Biochemist: The target is a cytochrome b5 heme-binding domain-containing protein from Pleistophoridae, possibly just one domain of it.

Its sequence is: MPKKLNRDIVSQHNNEKSCWVIYNSCVYDVTNYLNVHPGGSRILLRYGGKDITEIFDAVHKHVDIHKILEDNFIGYLD

The starting minibinder, 69 residues long, is: QELKKKNLKGLSKKELINILEDTIVNNAELVIKIKKEGGDSKAARKRIKRESKPYKDYMKEVIEAIKKQ

Predicted structure:
């Protein structure tokens, strides 16, 4: 069962040591992605702890974020 | 928001890729801001085209610098 995650908790994960992003109410832990895939990681770090839906869709047209970050999904925003 | 160009001469491929990514995101943020202020109006579309052009031209410049690596 996916977790329901509090906004205040998500917002604390905003740096290279722990980075989470919100996309359409889905929360992804992208910390490992930043460490092993430096290309394409700057938008994720810039939006650490924040909702990335609008900017991600503007930058990555026709990209399914769930397929890219499938293994990084940790829950839904409460 | 003003486009701030860096001197690309002598930068590493990694540094150039970082500049490209930042420029793409900065342009997207500009477009989002204009749409929030003016919606999908004809004036907003003209403003987007005008104000994005320096960002798109700079993206091309950075891409060419990457190819020379």
């Amino acid at each position: 069962m996916p977790k329901k995650l509090n906004r205040d908790i998500v917002s604390q994960h905003n740096n290279e040591k722990s980075c989470w992003v919100i996309y359409n109410s889905c929360v992804y832990d992208v910390t490992n992605y930043l460490n092993v895939h430096p290309g394409g990681s700057r938008i994720l770090l810039r939006y650490g702890g924040k909702d990335i839906t609008e900017i991600f869709d503007a930058v990555h047209k026709h990209v399914d974020i769930h397929k890219i970050l499938e293994d990084n999904f940790i829950g839904y925003l409460d | 928001q003003e486009l701030k160009k860096k001197n690309l001469k002598g930068l590493s491929k990694k540094e150039l890729i970082n500049i490209l990514e930042d420029t793409i995101v900065n342009n997207a943020e500009l477009v989002i801001k204009i749409k929030k202020e003016g919606g999908d109006s004809k004036a907003a579309r003209k403003r987007i085209k005008r104000e994005s052009k320096p960002y798109k031209d700079y993206m091309k410049e950075v891409i060419e610098a990457i190819k020379k690596q």

Where do they meet?

Structural biologist: The binder's first helix lies across the target's Pro38–Gly40 loop and the helical stretches Ser41–Tyr47 and Glu54–Val59. Every structure and binding change here is a computed prediction, not an observation.

Biochemist: What is the predicted effect of glutamate in place of the binder's Ile19?

Structural biologist: None. Neither residue keeps steady contact with the target. The starting design remains the template, the best so far, on which the next step builds.

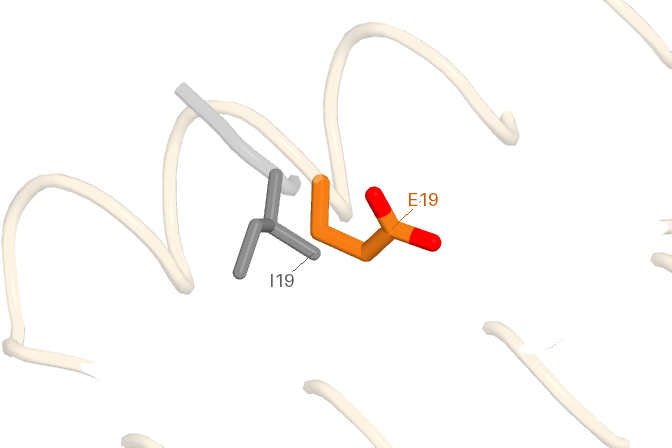
Glutamate in place of Ile19, with no target residue near enough to draw; close-ups show old side chains gray, new ones orange and target residues blue. The close-ups each come from a single predicted structure, whose polar contacts are dashed; the text follows the consensus of the predictions, so the two can differ.

Biochemist: Tighter or looser with threonine in place of Glu21 and isoleucine in place of Val62?

Structural biologist: Tighter, as modelled. Glu21 hydrogen-bonds to the target's Gly40 backbone and rests against Arg42; Thr21 bonds to the Gly39 backbone and nestles against Gly39 and Ile43. Binder Val25 also trades target Arg46 for Tyr47. Position 62 makes no lasting contact, so threonine seems the likelier cause, though this step cannot separate them. Both enter the template.

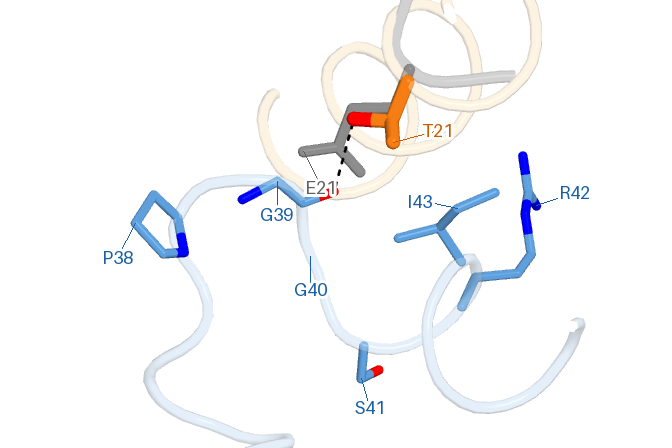
Threonine in place of Glu21, beside target Pro38 through Ile43.

Biochemist: Does proline in place of Val25, with isoleucine in place of Glu29, enhance binding?

Structural biologist: No, predicted binding falls sharply, and no reliable pose emerges. In the template, Val25 sits against target Ile43, Tyr47 and Ile55, while Glu29 forms a salt bridge with Arg46 and a hydrogen bond with Tyr47. Proline may distort the helix, and isoleucine can make neither polar bond.

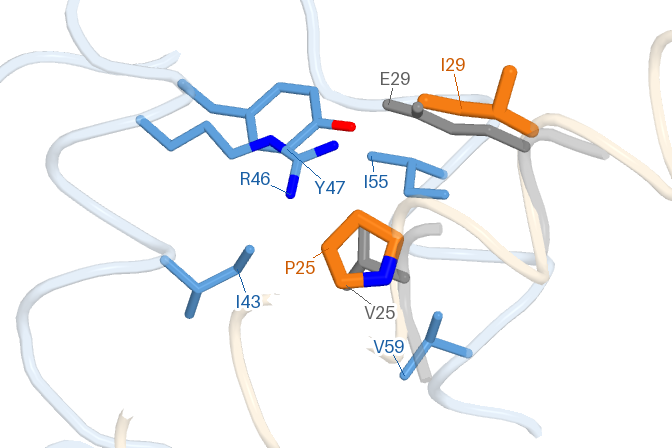
Proline in place of Val25 and isoleucine in place of Glu29, overlaid on the template's pose near target Ile43, Arg46, Tyr47 and Ile55.

Biochemist: With glutamate in place of Thr21 and serine in place of Asn26, does the binder hold on differently?

Structural biologist: Yes, its predicted hold weakens. Glu21 returns to target Gly40 and Arg42, and binder Val25 slips from target Tyr47 back to Arg46. Asn26's hydrogen bond to that arginine goes too, as the shorter serine hardly reaches it. Either mutation could be responsible.

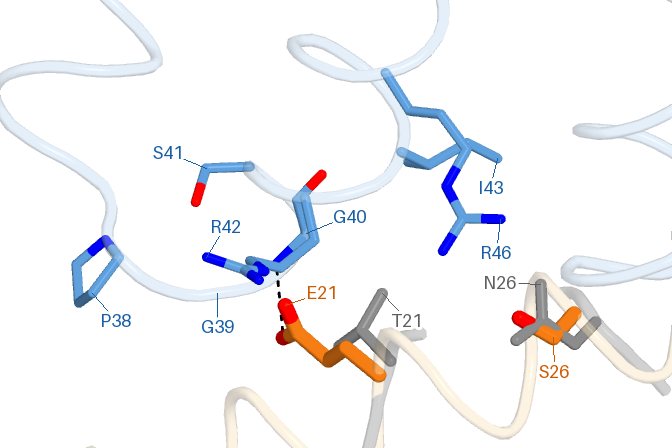
Glutamate in place of Thr21 and serine in place of Asn26, with target Gly39, Gly40, Arg42 and Arg46.

Biochemist: Briefly, what follows from isoleucine in place of Val25?

Structural biologist: A steep predicted decline. The binder can no longer be placed with confidence. Isoleucine is also hydrophobic and only one carbon larger, which suggests little spare room among target Ile43, Tyr47 and Ile55.

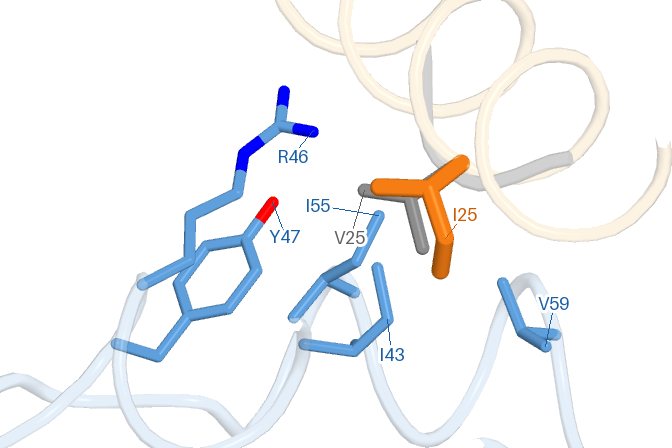
Isoleucine in place of Val25, with target Ile43, Tyr47 and Ile55.

Biochemist: Tighter or looser after tyrosine in place of Glu29 and serine in place of Lys36?

Structural biologist: Far looser, by prediction, with no dependable pose. The mutations remove the charges that pair Glu29 with target Arg46 and Lys36 with target Glu54. Both losses may matter.

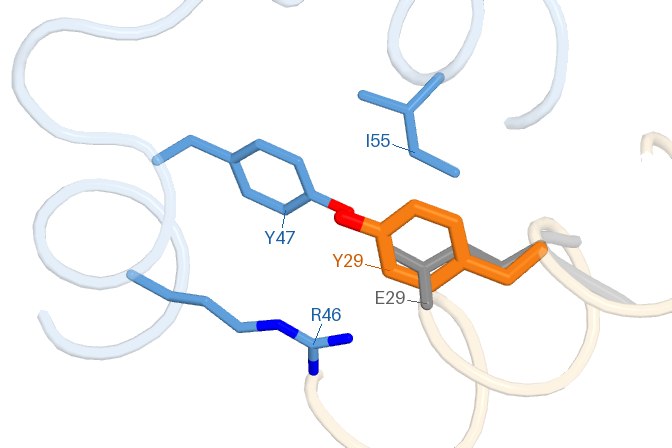
Tyrosine in place of Glu29, overlaid on the template's pose near target Arg46, Tyr47 and Ile55.

Biochemist: Is binding enhanced by threonine in place of Glu29 and valine in place of Ile32?

Structural biologist: No, it is expected to drop greatly, and the pose is uncertain. Threonine cannot form the salt bridge to target Arg46, and valine may cover less of target Glu54 and Ile55 than Ile32 does. Their separate costs are unknown.

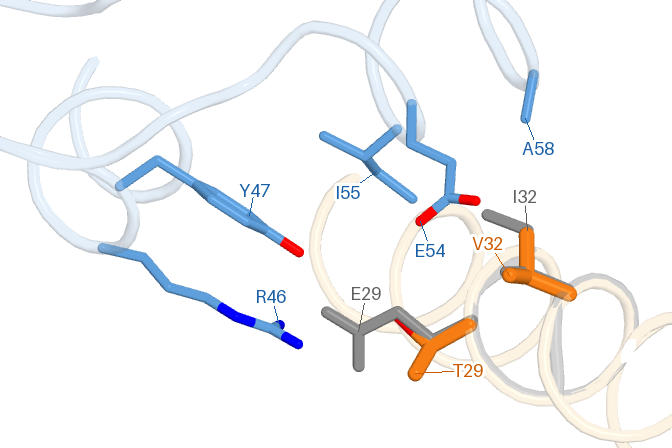
Threonine in place of Glu29 and valine in place of Ile32, overlaid on the template's pose near target Arg46, Tyr47, Glu54 and Ile55.

Biochemist: If we put phenylalanine in place of Asn18, does the hold change?

Structural biologist: Yes, the modelled hold loosens. Asn18 lies against target Arg42, whereas the ring only grazes Gly39, Gly40 and Arg42. A small polar residue seems to fit better beside this loop.

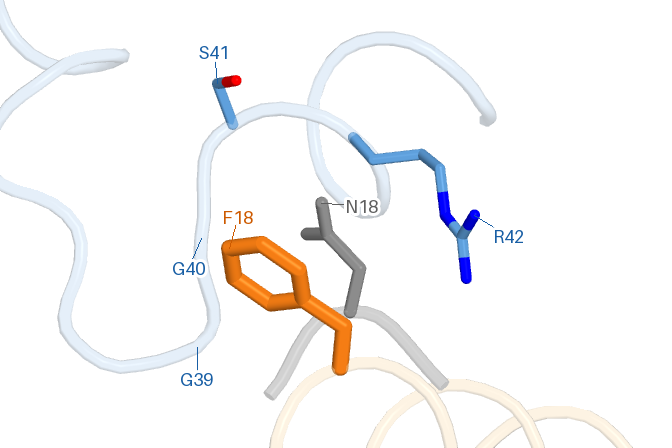
Phenylalanine in place of Asn18, with target Gly39 through Arg42.

Biochemist: A verdict on the predicted effect of lysine in place of Ile24?

Structural biologist: Improvement. Ile24 rests on target Val59, which lysine merely brushes, but binder Asn18 gains a hydrogen bond to the target's Arg42 backbone. The local contacts don't explain the gain; perhaps the helix settles differently. Lys24 joins the template.

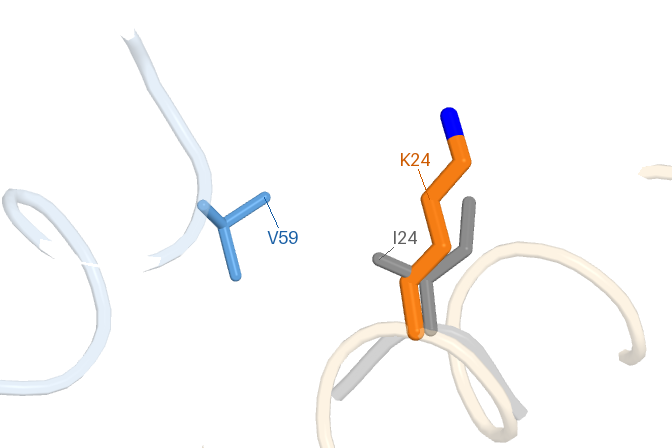
Lysine in place of Ile24, with target Val59.

Biochemist: Tighter or looser with asparagine in place of Glu15 and tyrosine in place of Ile32?

Structural biologist: Much looser in the prediction, without a trustworthy pose. Asparagine lacks the charge for Glu15's salt bridge to target Arg42, and tyrosine may crowd target Glu54 and Ile55. Neither effect is isolated.

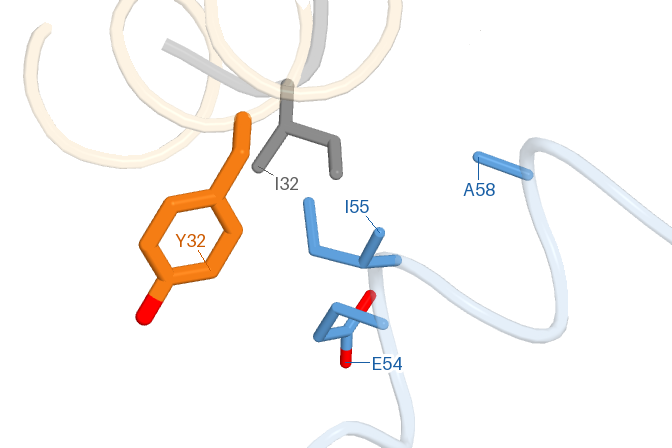
Tyrosine in place of Ile32, with target Glu54, Ile55 and Ala58.

Biochemist: Does glutamine in place of Asp40 enhance binding?

Structural biologist: No, computed binding is about the same. This binder loop position has no persistent target contact with either residue, and the template keeps aspartate.

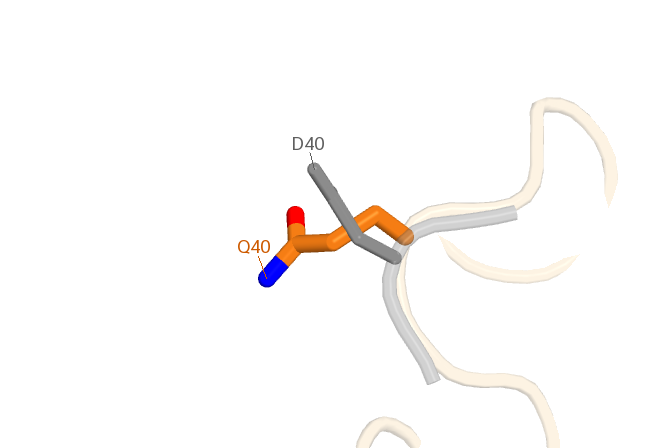
Glutamine in place of Asp40, with no target residue close enough to show.

Biochemist: With tyrosine in place of Ile19, does the binder hold on any differently?

Structural biologist: Not really, by prediction. Ile19 now skims target Arg42. Tyrosine leans on it more fully, and binder Lys6 no longer sits near that like charge. Both look helpful, yet bring no clear gain, so Ile19 stays.

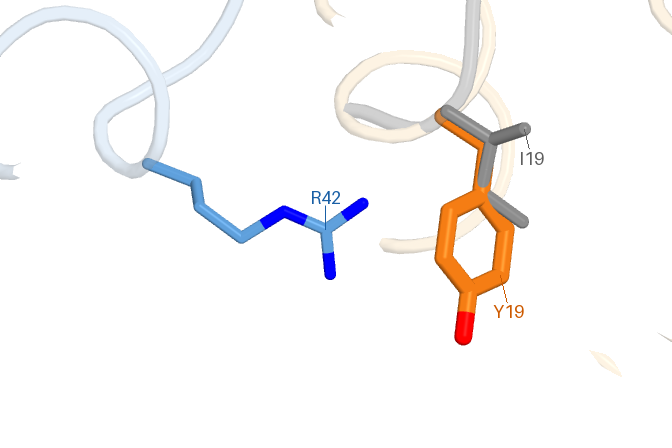
Tyrosine in place of Ile19, with target Arg42.

Biochemist: What is predicted for aspartate in place of Glu29?

Structural biologist: Decline. The bonds to target Arg46 and Tyr47 vanish, leaving a glancing contact with Ile55, and binder Asp22 loses its own salt bridge to Arg46. The charge is unchanged, so reach appears to matter.

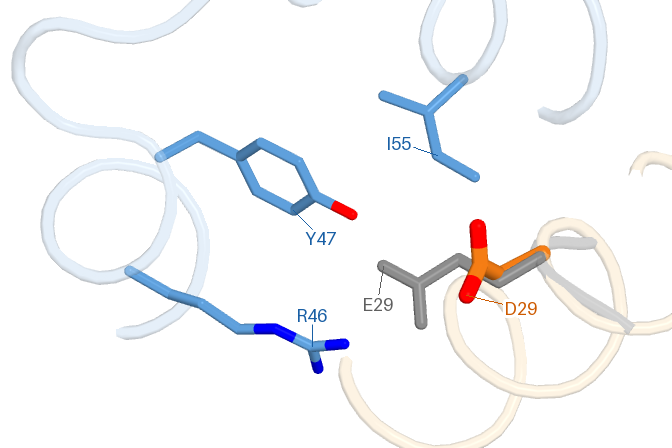
Aspartate in place of Glu29, with target Arg46, Tyr47 and Ile55.

Biochemist: Tighter or looser after histidine in place of Ile32?

Structural biologist: Far looser, as computed. Histidine hydrogen-bonds to target Glu54 but gives up the packing against Glu54 and Ile55, and binder Lys36 loses its salt bridge to that glutamate. The new bond apparently cannot repay those losses.

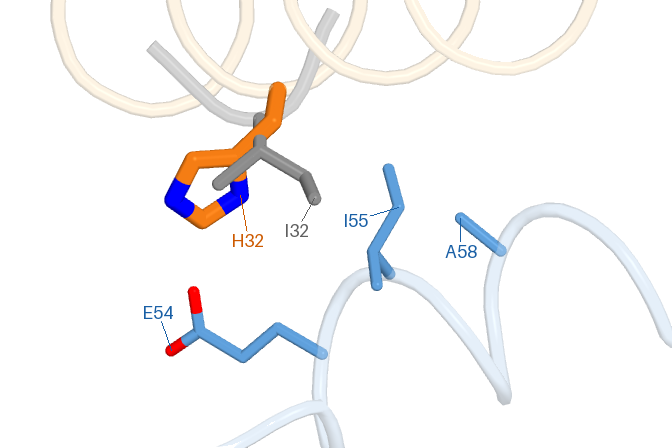
Histidine in place of Ile32, with target Glu54, Ile55 and Ala58.

Biochemist: Does methionine in place of Ile17 enhance binding?

Structural biologist: No, it greatly reduces predicted binding. Ile17 sits against target Gly39, while methionine finds no stable contact, and binder Asn18 loses both its hydrogen bond and its packing with target Arg42. The stiffer, branched isoleucine may steady this end of the interface.

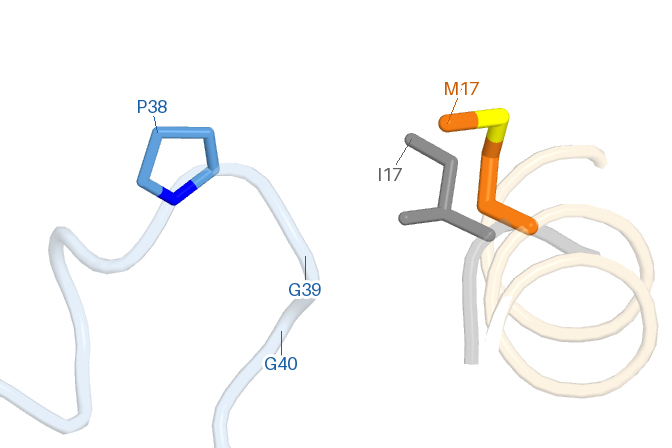
Methionine in place of Ile17, with target Pro38, Gly39 and Gly40.

Biochemist: If we put glutamate in place of Ile19 on the current template, does the hold change?

Structural biologist: Yes, the binder is predicted to hold on better. A faint contact with target Arg42 becomes a salt bridge. Binder Asn18 adds a hydrogen bond to the target's Ser41 backbone, and its own backbone bonds to Arg42. This mutation makes no difference in the starting design, so the intervening changes probably bring position 19 within reach. Glu19 is kept.

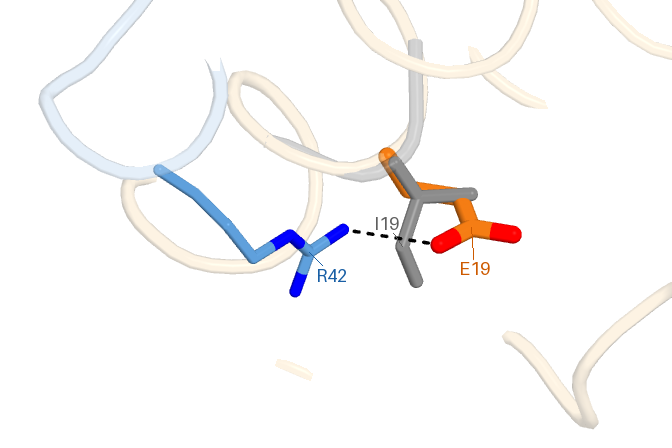
Glutamate in place of Ile19, with target Arg42.

Biochemist: Which design is best overall?

Structural biologist: The one carrying Glu19, Thr21, Lys24 and Ile62. Its predicted binding is far better than the starting design's, and its interface is modelled with confidence.

Its sequence is: QELKKKNLKGLSKKELINELTDTKVNNAELVIKIKKEGGDSKAARKRIKRESKPYKDYMKEIIEAIKKQ

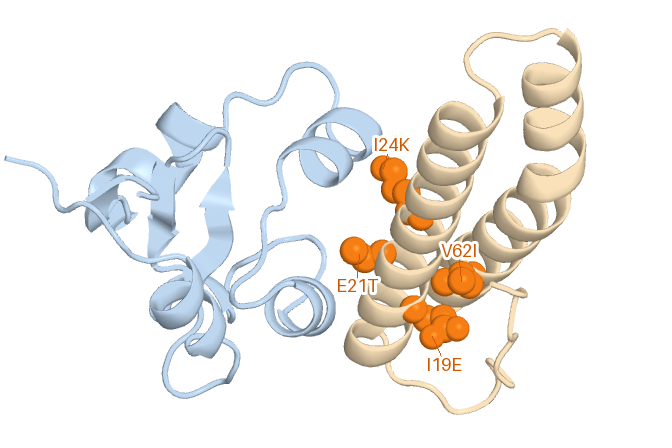
The final complex, with the target pale blue, the binder pale orange and side chains that differ from the start as orange spheres.

Biochemist: What does this target want from a binder?

Structural biologist: The predictions favor a helix that complements its charges: Glu19 and Asp22 for target Arg42; Asp22, Asn26 and the long Glu29 for target Arg46; and Lys36 for target Glu54. Along the target's Gly39–Ile43 stretch, they favor branched Ile17, plus compact Asn18 and Thr21 to hydrogen-bond with the backbone.

Hydrophobic residues seem to need a close fit, with Val25 against target Ile43, Tyr47 and Ile55, and Ile32 against target Glu54 and Ile55. Position 24 does better with lysine, which rests on target Val59 in the final model.

The predictions argue against extra bulk at binder positions 18 and 25, methionine at 17, a shorter or uncharged residue at 29, and a polar ring at 32.